# Reshaping a nanobody's interface with an integrase

The target is an integrase from Actinomycetes, possibly just one domain of it.

Target sequence: MTLAVVRNLSSSQALRTPQDVEDFEQEIVDQYALSMAAAGLTDGHITTSRAAVVEFARSLPVPLWSASCDDADRFLVELRRSGRCGSHTLATKTALLARFYDFVIVR

Starting nanobody: QVQLVESGGGLVQAGGSLRLSCAASGSISGIFLMGWYRQAPGKQRELVAVINSRGNTKYADSVEGRSTISSDNAKNTVYLQLSSLKPEDTAVYYCNALKSRGFRRGDTYSYWGQGTQVTVSS

Here is the predicted structure of the unmutated complex.
Amino acid sequence: MTLAVVRNLSSSQALRTPQDVEDFEQEIVDQYALSMAAAGLTDGHITTSRAAVVEFARSLPVPLWSASCDDADRFLVELRRSGRCGSHTLATKTALLARFYDFVIVR
Amino acid sequence: QVQLVESGGGLVQAGGSLRLSCAASGSISGIFLMGWYRQAPGKQRELVAVINSRGNTKYADSVEGRSTISSDNAKNTVYLQLSSLKPEDTAVYYCNALKSRGFRRGDTYSYWGQGTQVTVSS
């Protein structure tokens, strides 16, 4: 029950309010957490991965599913410029975001 | 700030059944994923089953068809029903809960119970 189910829900149910959009973002991220647990990933990895996605979501003016590669690049550049992230932490966050979007994208 | 208490473990003969319980207490609002894991001596901890707040479930291949995870929201308790038990199911079973204060508002937290022993004799 994966990305096809998510796509159907968004197309068949109106996302009428900002709260509806945030609730659907929560559902996607919670399904990602379920998939990571099912793949045998540790609770630490799950919490770190979810935190990276949440941090990215906070930087966006659009829902998670509408973010572009440019949005991700801007986020990572700003983290680097801020000086709060070392280079290996930045690489880790980049990989975590890529893995999240691999989960979200239907191909 | 979340306490998880497992119960229902014990000694059982092969082919038998057990129901494990995990009662959650404390600041339980925001728990979005609960699950059962197990660790046999000399092995890594492994998934058995997980359930999210909407009731979606996933199972490890080793217990698919022989286990059912369920929840009772009124009691804040998650259950694992194991059937057709085999000696290789012998392990300490741990309950895990993942909690968030809300999407876009906080970090995710992980809580573990102390574990309950399941021993399956041949």

Residues are numbered sequentially along each chain, not by an antibody scheme. All structures and changes in binding here come from computation, not experiment.

The nanobody starts out lying across the target's helices. CDR1, CDR2 and framework Leu47 cover a mostly nonpolar patch formed by the target's Ala33, Leu34, Ala37 and Ala38. CDR3 stretches from the target's Asp43, past Arg50, to Glu25. Each mutant is built on and compared with the incumbent, the best design so far.

## R104V

This CDR3 mutant ranks lower than the starting design. Arg104 forms a salt bridge with the target's Glu25 and a hydrogen bond to the backbone of Ala57. Valine's side chain can do neither, a likely explanation, although the mutant cannot be placed reliably.

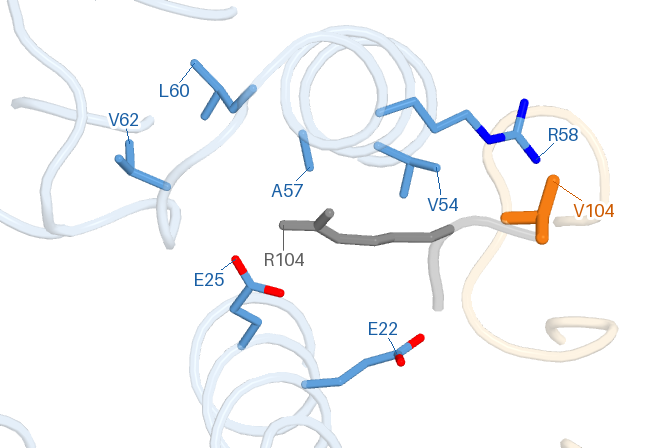
R104V laid onto the earlier pose near target Glu25, Ala57 and Arg58, with the old side chain gray, the new one orange and target residues blue. The close-ups each come from a single predicted structure, whose polar contacts are dashed; a bond that most other predictions lack is treated as absent in the text.

## F32W/T108R

Together these replacements are predicted to diminish binding. Phe32 in CDR1 rests against the target's Asp30 and Arg50, while Thr108 in CDR3 touches Thr47 and hydrogen-bonds to Arg50. Tryptophan could crowd the site and arginine could repel Arg50, but the pose is too uncertain to tell.

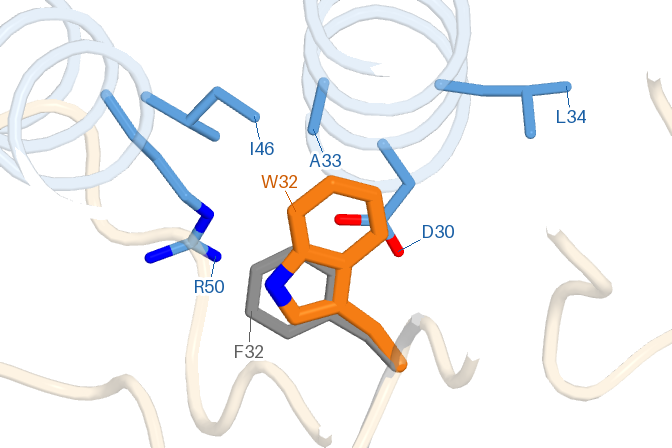
F32W laid onto the earlier pose, with target Asp30, Ala33 and Arg50.

## V50F

Phenylalanine at this CDR2 position ranks lower. Val50 sits against the target's Leu34 and Ala37, where a ring may not fit. No dependable pose emerges to confirm this.

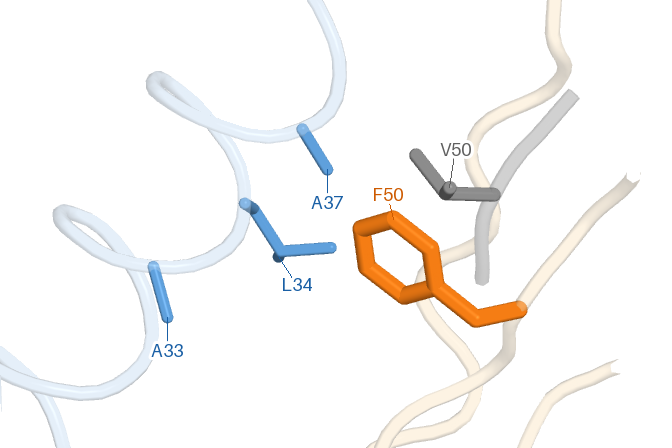
V50F beside target Ala33, Leu34 and Ala37.

## L33I/R54D

Predicted binding falls with this pair, and the pose is unresolved. Leu33 in CDR1 covers the target's Ala33 and Leu34, and isoleucine branches differently. In CDR2, aspartate would turn Arg54's salt bridge with the target's Glu27 into a meeting of like charges.

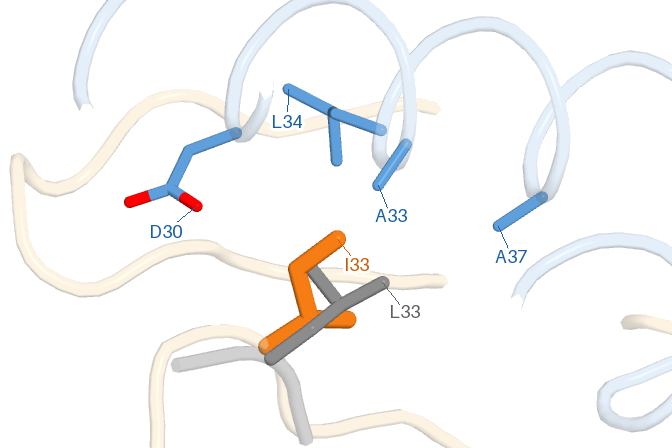
L33I beside target Ala33, Leu34 and Ala37.

## F103Y/R104S

This double CDR3 mutant ranks lower. Phe103 nestles among the target's Glu25, Gln26, Val29, Val54, Ala57 and Leu64. Tyrosine would bring a hydroxyl into that largely nonpolar pocket, and serine gives up the Glu25 salt bridge. Without a trustworthy pose, either remains a suspect.

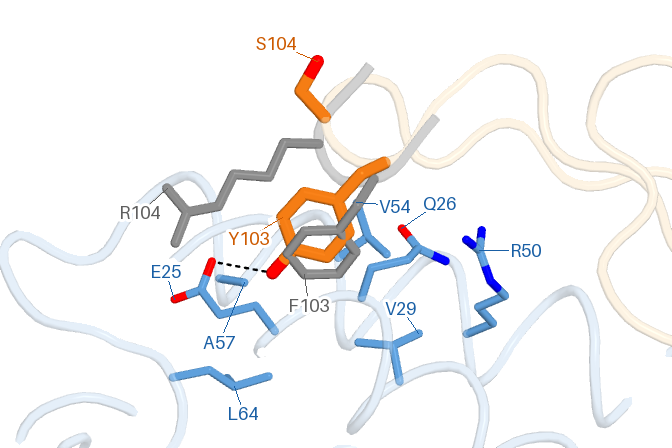
F103Y/R104S with target Glu25, Val29, Val54 and Leu64.

## S100T/F103W

These CDR3 replacements are predicted to boost binding, making a new incumbent. Thr100 leans against the target's Arg50, where serine made a hydrogen bond. Trp103 keeps the target's Glu25, Gln26, Val29 and Val54 and reaches Glu22, but gives up Ala57, Leu64 and a backbone hydrogen bond to Gln26.

Nearby, the nanobody's Arg104 shifts its packing from Ala57 to Arg58, Phe32 leaves Asp30, and Thr108 lies less closely against Arg50. Added nonpolar surface may explain the gain, but neither replacement can be credited alone.

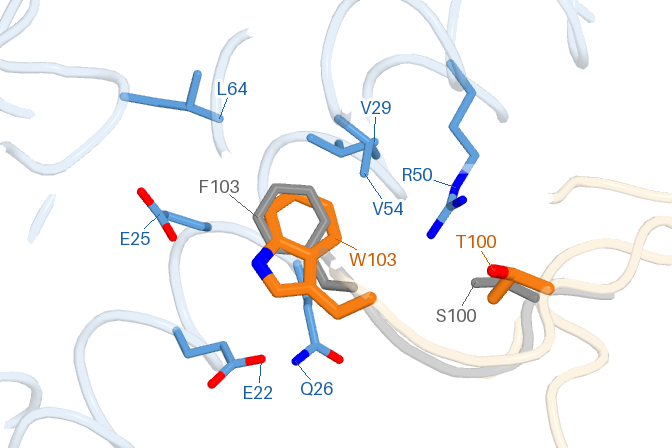
S100T/F103W with target Glu22, Gln26, Val29, Arg50 and Val54.

## F32Y/L33F

The mutant ranks far lower than the incumbent. In CDR1, Phe32 now touches the target's Ala33 and Arg50, and Leu33 touches Leu34. Enlarging both may overfill the space against the helix, though the mutant's placement is unreliable.

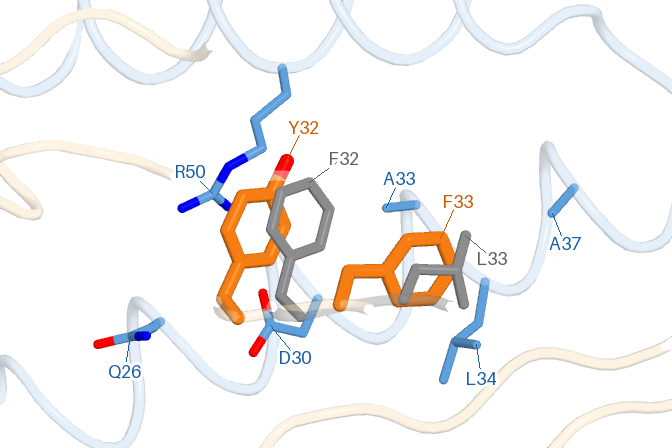
F32Y/L33F with target Ala33, Leu34 and Arg50.

## G106D/S110T

This CDR3 pair is predicted to diminish binding. Gly106 only grazes the target; aspartate touches Ala51 and forms a salt bridge with Arg58, but lies near the negative Glu55. Thr110 loses serine's hydrogen bond to the target's Asp43, and framework Trp112 no longer rests on that residue. These costs may outweigh the new bridge.

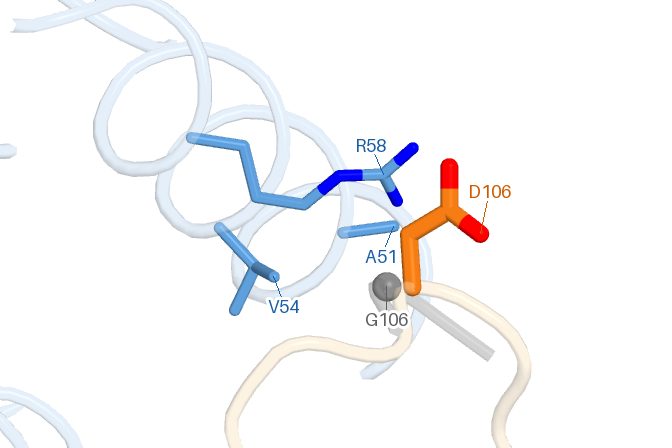
G106D near target Ala51, Val54 and Arg58.

## G106A

Alanine at the same position ranks higher and is carried forward. Its methyl group meets the target's Ala51. The backbones of the nanobody's Trp103 and Arg105 gain hydrogen bonds to Arg50, while Arg104's backbone loses its bond to Arg58. A small side chain plausibly fills a gap and steadies the loop.

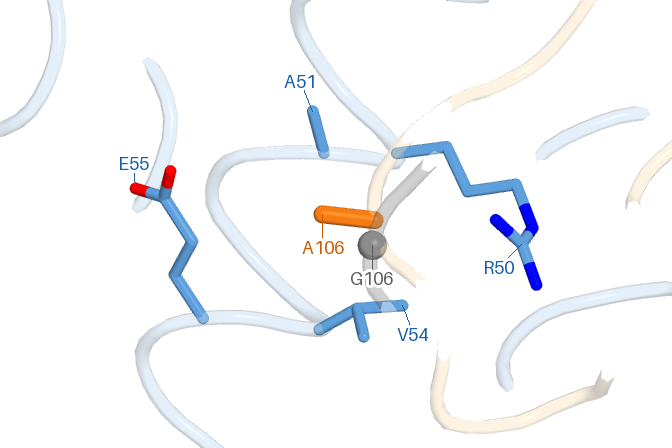
G106A with target Arg50, Ala51, Val54 and Glu55.

## F32L/N96Q

Predicted binding drops. Leu32 in CDR1 keeps the target's Arg50 but loses Ala33. In CDR3, Gln96 hydrogen-bonds to the target's Asp43, which asparagine only brushed, yet Trp112 loses its own bond there. The nanobody's Leu98 also leaves Ile46, and Thr108 switches its hydrogen bond from Arg50 to Thr47. The new bonds seem to come at the expense of established ones.

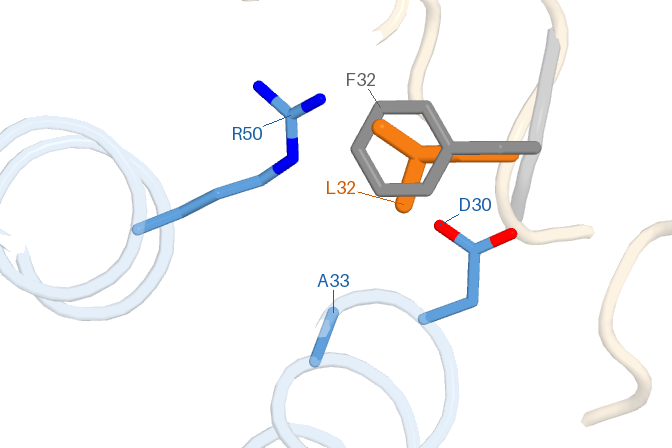
F32L beside target Asp30, Ala33 and Arg50.

## R105V

The ranking is essentially unchanged, so the incumbent stays. This CDR3 residue hydrogen-bonds to the target's Arg50 through its backbone, which valine does equally.

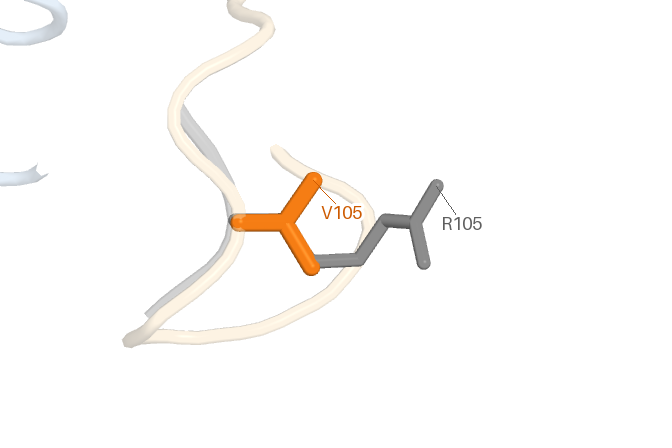
R105V, with no target residue close enough to draw.

## N96L/A106L

These CDR3 replacements are predicted to diminish binding sharply. Leu96, like asparagine, hardly reaches the target's Asp43. Leu106 extends from Ala51 to Val54 and Glu55, and Arg104 regains its backbone bond to Arg58. The contacts do not explain the loss, a reminder that more contact need not mean a better design.

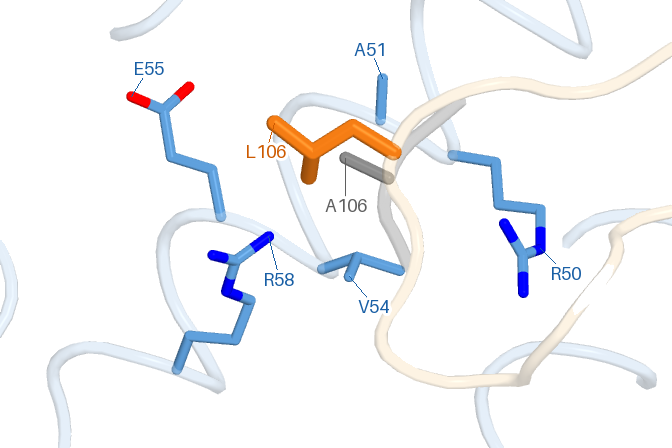
A106L with target Ala51, Val54 and Glu55.

## S110R

Arginine at this CDR3 position ranks far lower. Although opposite in charge to the target's Asp43, it forms no salt bridge and loses serine's hydrogen bond. The nanobody's Leu98 now touches Asp43, but Leu33 leaves Ala33 and Thr108 loses its bond to Arg50. The long side chain probably disturbs the surrounding fit.

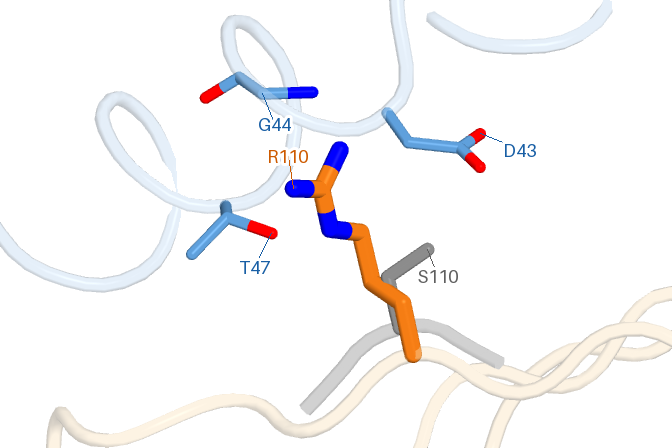
S110R beside target Asp43, Gly44 and Thr47.

## R105S

Predicted binding stays about level, and serine is not kept. The backbone bond to the target's Arg50 survives again, suggesting that this side chain matters little. Elsewhere, the nanobody's Leu98 gains contact with Thr47, and Thr108 loses its bond to Arg50.

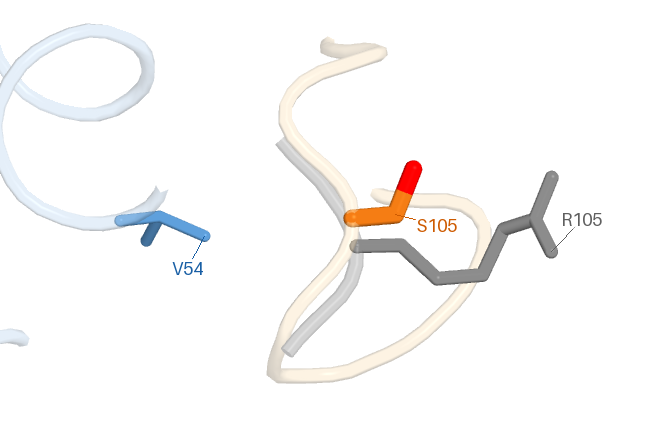
R105S near target Val54.

## N52T/A106T

This mutant ranks higher and becomes the incumbent. In CDR2, Thr52 settles against the target's Leu34, which asparagine only skimmed. In CDR3, Thr106 spans Ala51, Val54 and Glu55. The nanobody's Phe32 regains Asp30, although its Lys58 approaches the target's like-charged Arg107.

Either threonine could supply the gain. Leucine at 106 reached the same target residues, so any advantage there may lie in threonine's compact shape or hydroxyl.

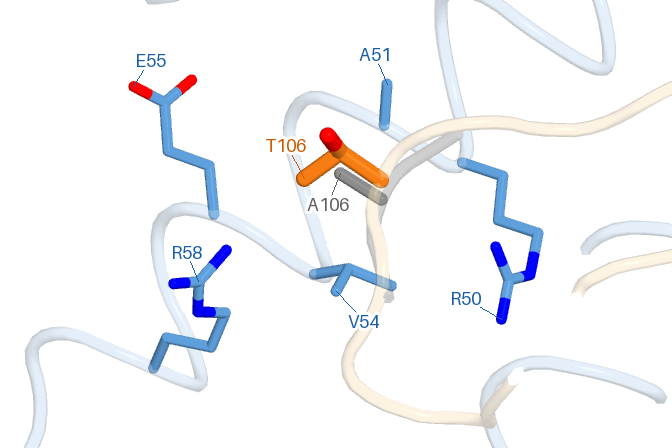
A106T with target Ala51, Val54 and Glu55.

## L33F/R54E

A large loss of binding is predicted, with no credible pose. Phenylalanine again enlarges Leu33 against the target's Ala33 and Leu34. Arg54 now simply lies against the target's Glu27, and glutamate would put like charges together. Either could be responsible.

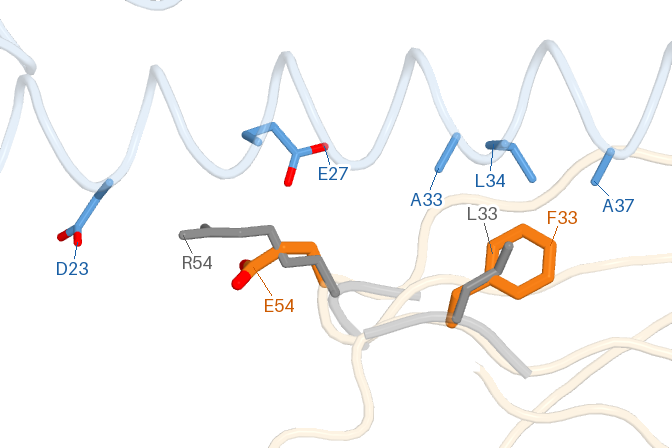
L33F/R54E with target Glu27, Ala33 and Leu34.

## T106G

Restoring glycine ranks lower. Close contact with the target's Ala51, Val54 and Glu55 fades, and the backbone bonds from Trp103 and Arg105 to Arg50 vanish. Arg104's bond to Arg58 returns and the nanobody's Lys58 moves away from Arg107, apparently without compensating. This single replacement shows that threonine contributes relative to glycine, though not whether it beats alanine.

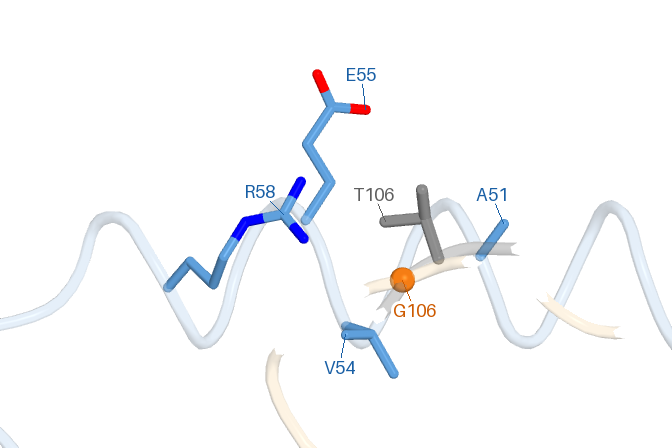
T106G with target Ala51, Val54, Glu55 and Arg58.

## V50L/T108N

The pair ranks far lower. Leu50 in CDR2 keeps the target's Leu34 and Ala37 and adds Ala38. Asn108 in CDR3 keeps the Arg50 hydrogen bond and adds one to Thr47's backbone, while the nanobody's Phe32 gains Ala33. These contacts leave the drop unexplained.

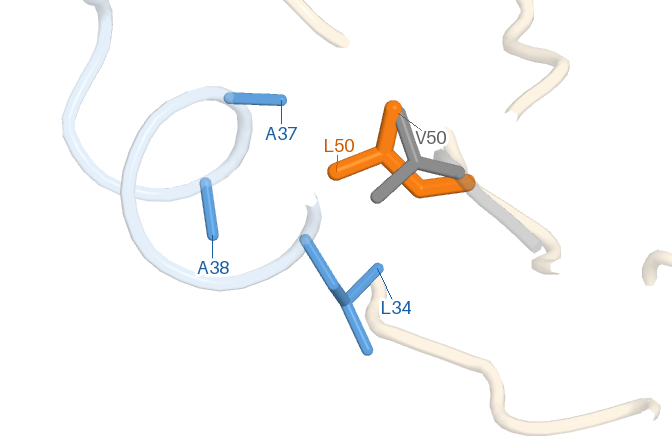
V50L beside target Leu34, Ala37 and Ala38.

## The resulting design

The best design carries N52T/S100T/F103W/G106T. It ranks far higher than the start, and its predicted interface is moderately confident.

Final nanobody: QVQLVESGGGLVQAGGSLRLSCAASGSISGIFLMGWYRQAPGKQRELVAVITSRGNTKYADSVEGRSTISSDNAKNTVYLQLSSLKPEDTAVYYCNALKTRGWRRTDTYSYWGQGTQVTVSS

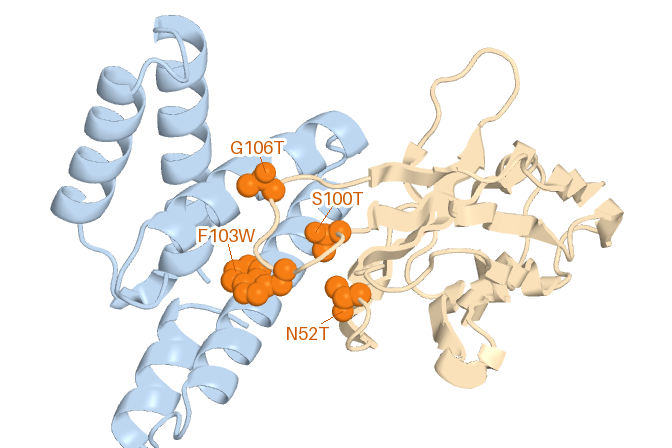
The final complex, with the target pale blue, the nanobody pale orange and side chains that differ from the start as orange spheres.

## What this target wants

The predictions favor a CDR3 that places a large aromatic, Trp103, against the target's Val29 and Val54, with Arg104 paired to Glu25. Position 106 suits a small, uncharged side chain, alanine or threonine, over glycine. The target's Arg50 is a hub, met by the nanobody's Phe32, Thr100, Thr108 and CDR3 backbone, while the side chain at 105 appears free to vary. At the target's Asp43, the favored arrangement keeps hydrogen bonds from a small Ser110 and from Trp112.

Over the target's Leu34 patch, the predictions favor the modest side chains of Leu33, Val50 and Thr52, with Arg54 facing Glu27. They disfavor arginine at 110, valine at 104 and phenylalanine at 50. Extra bulk in CDR1, acids at 54, and aspartate or leucine at 106 also look best avoided, though each was tried only alongside another replacement.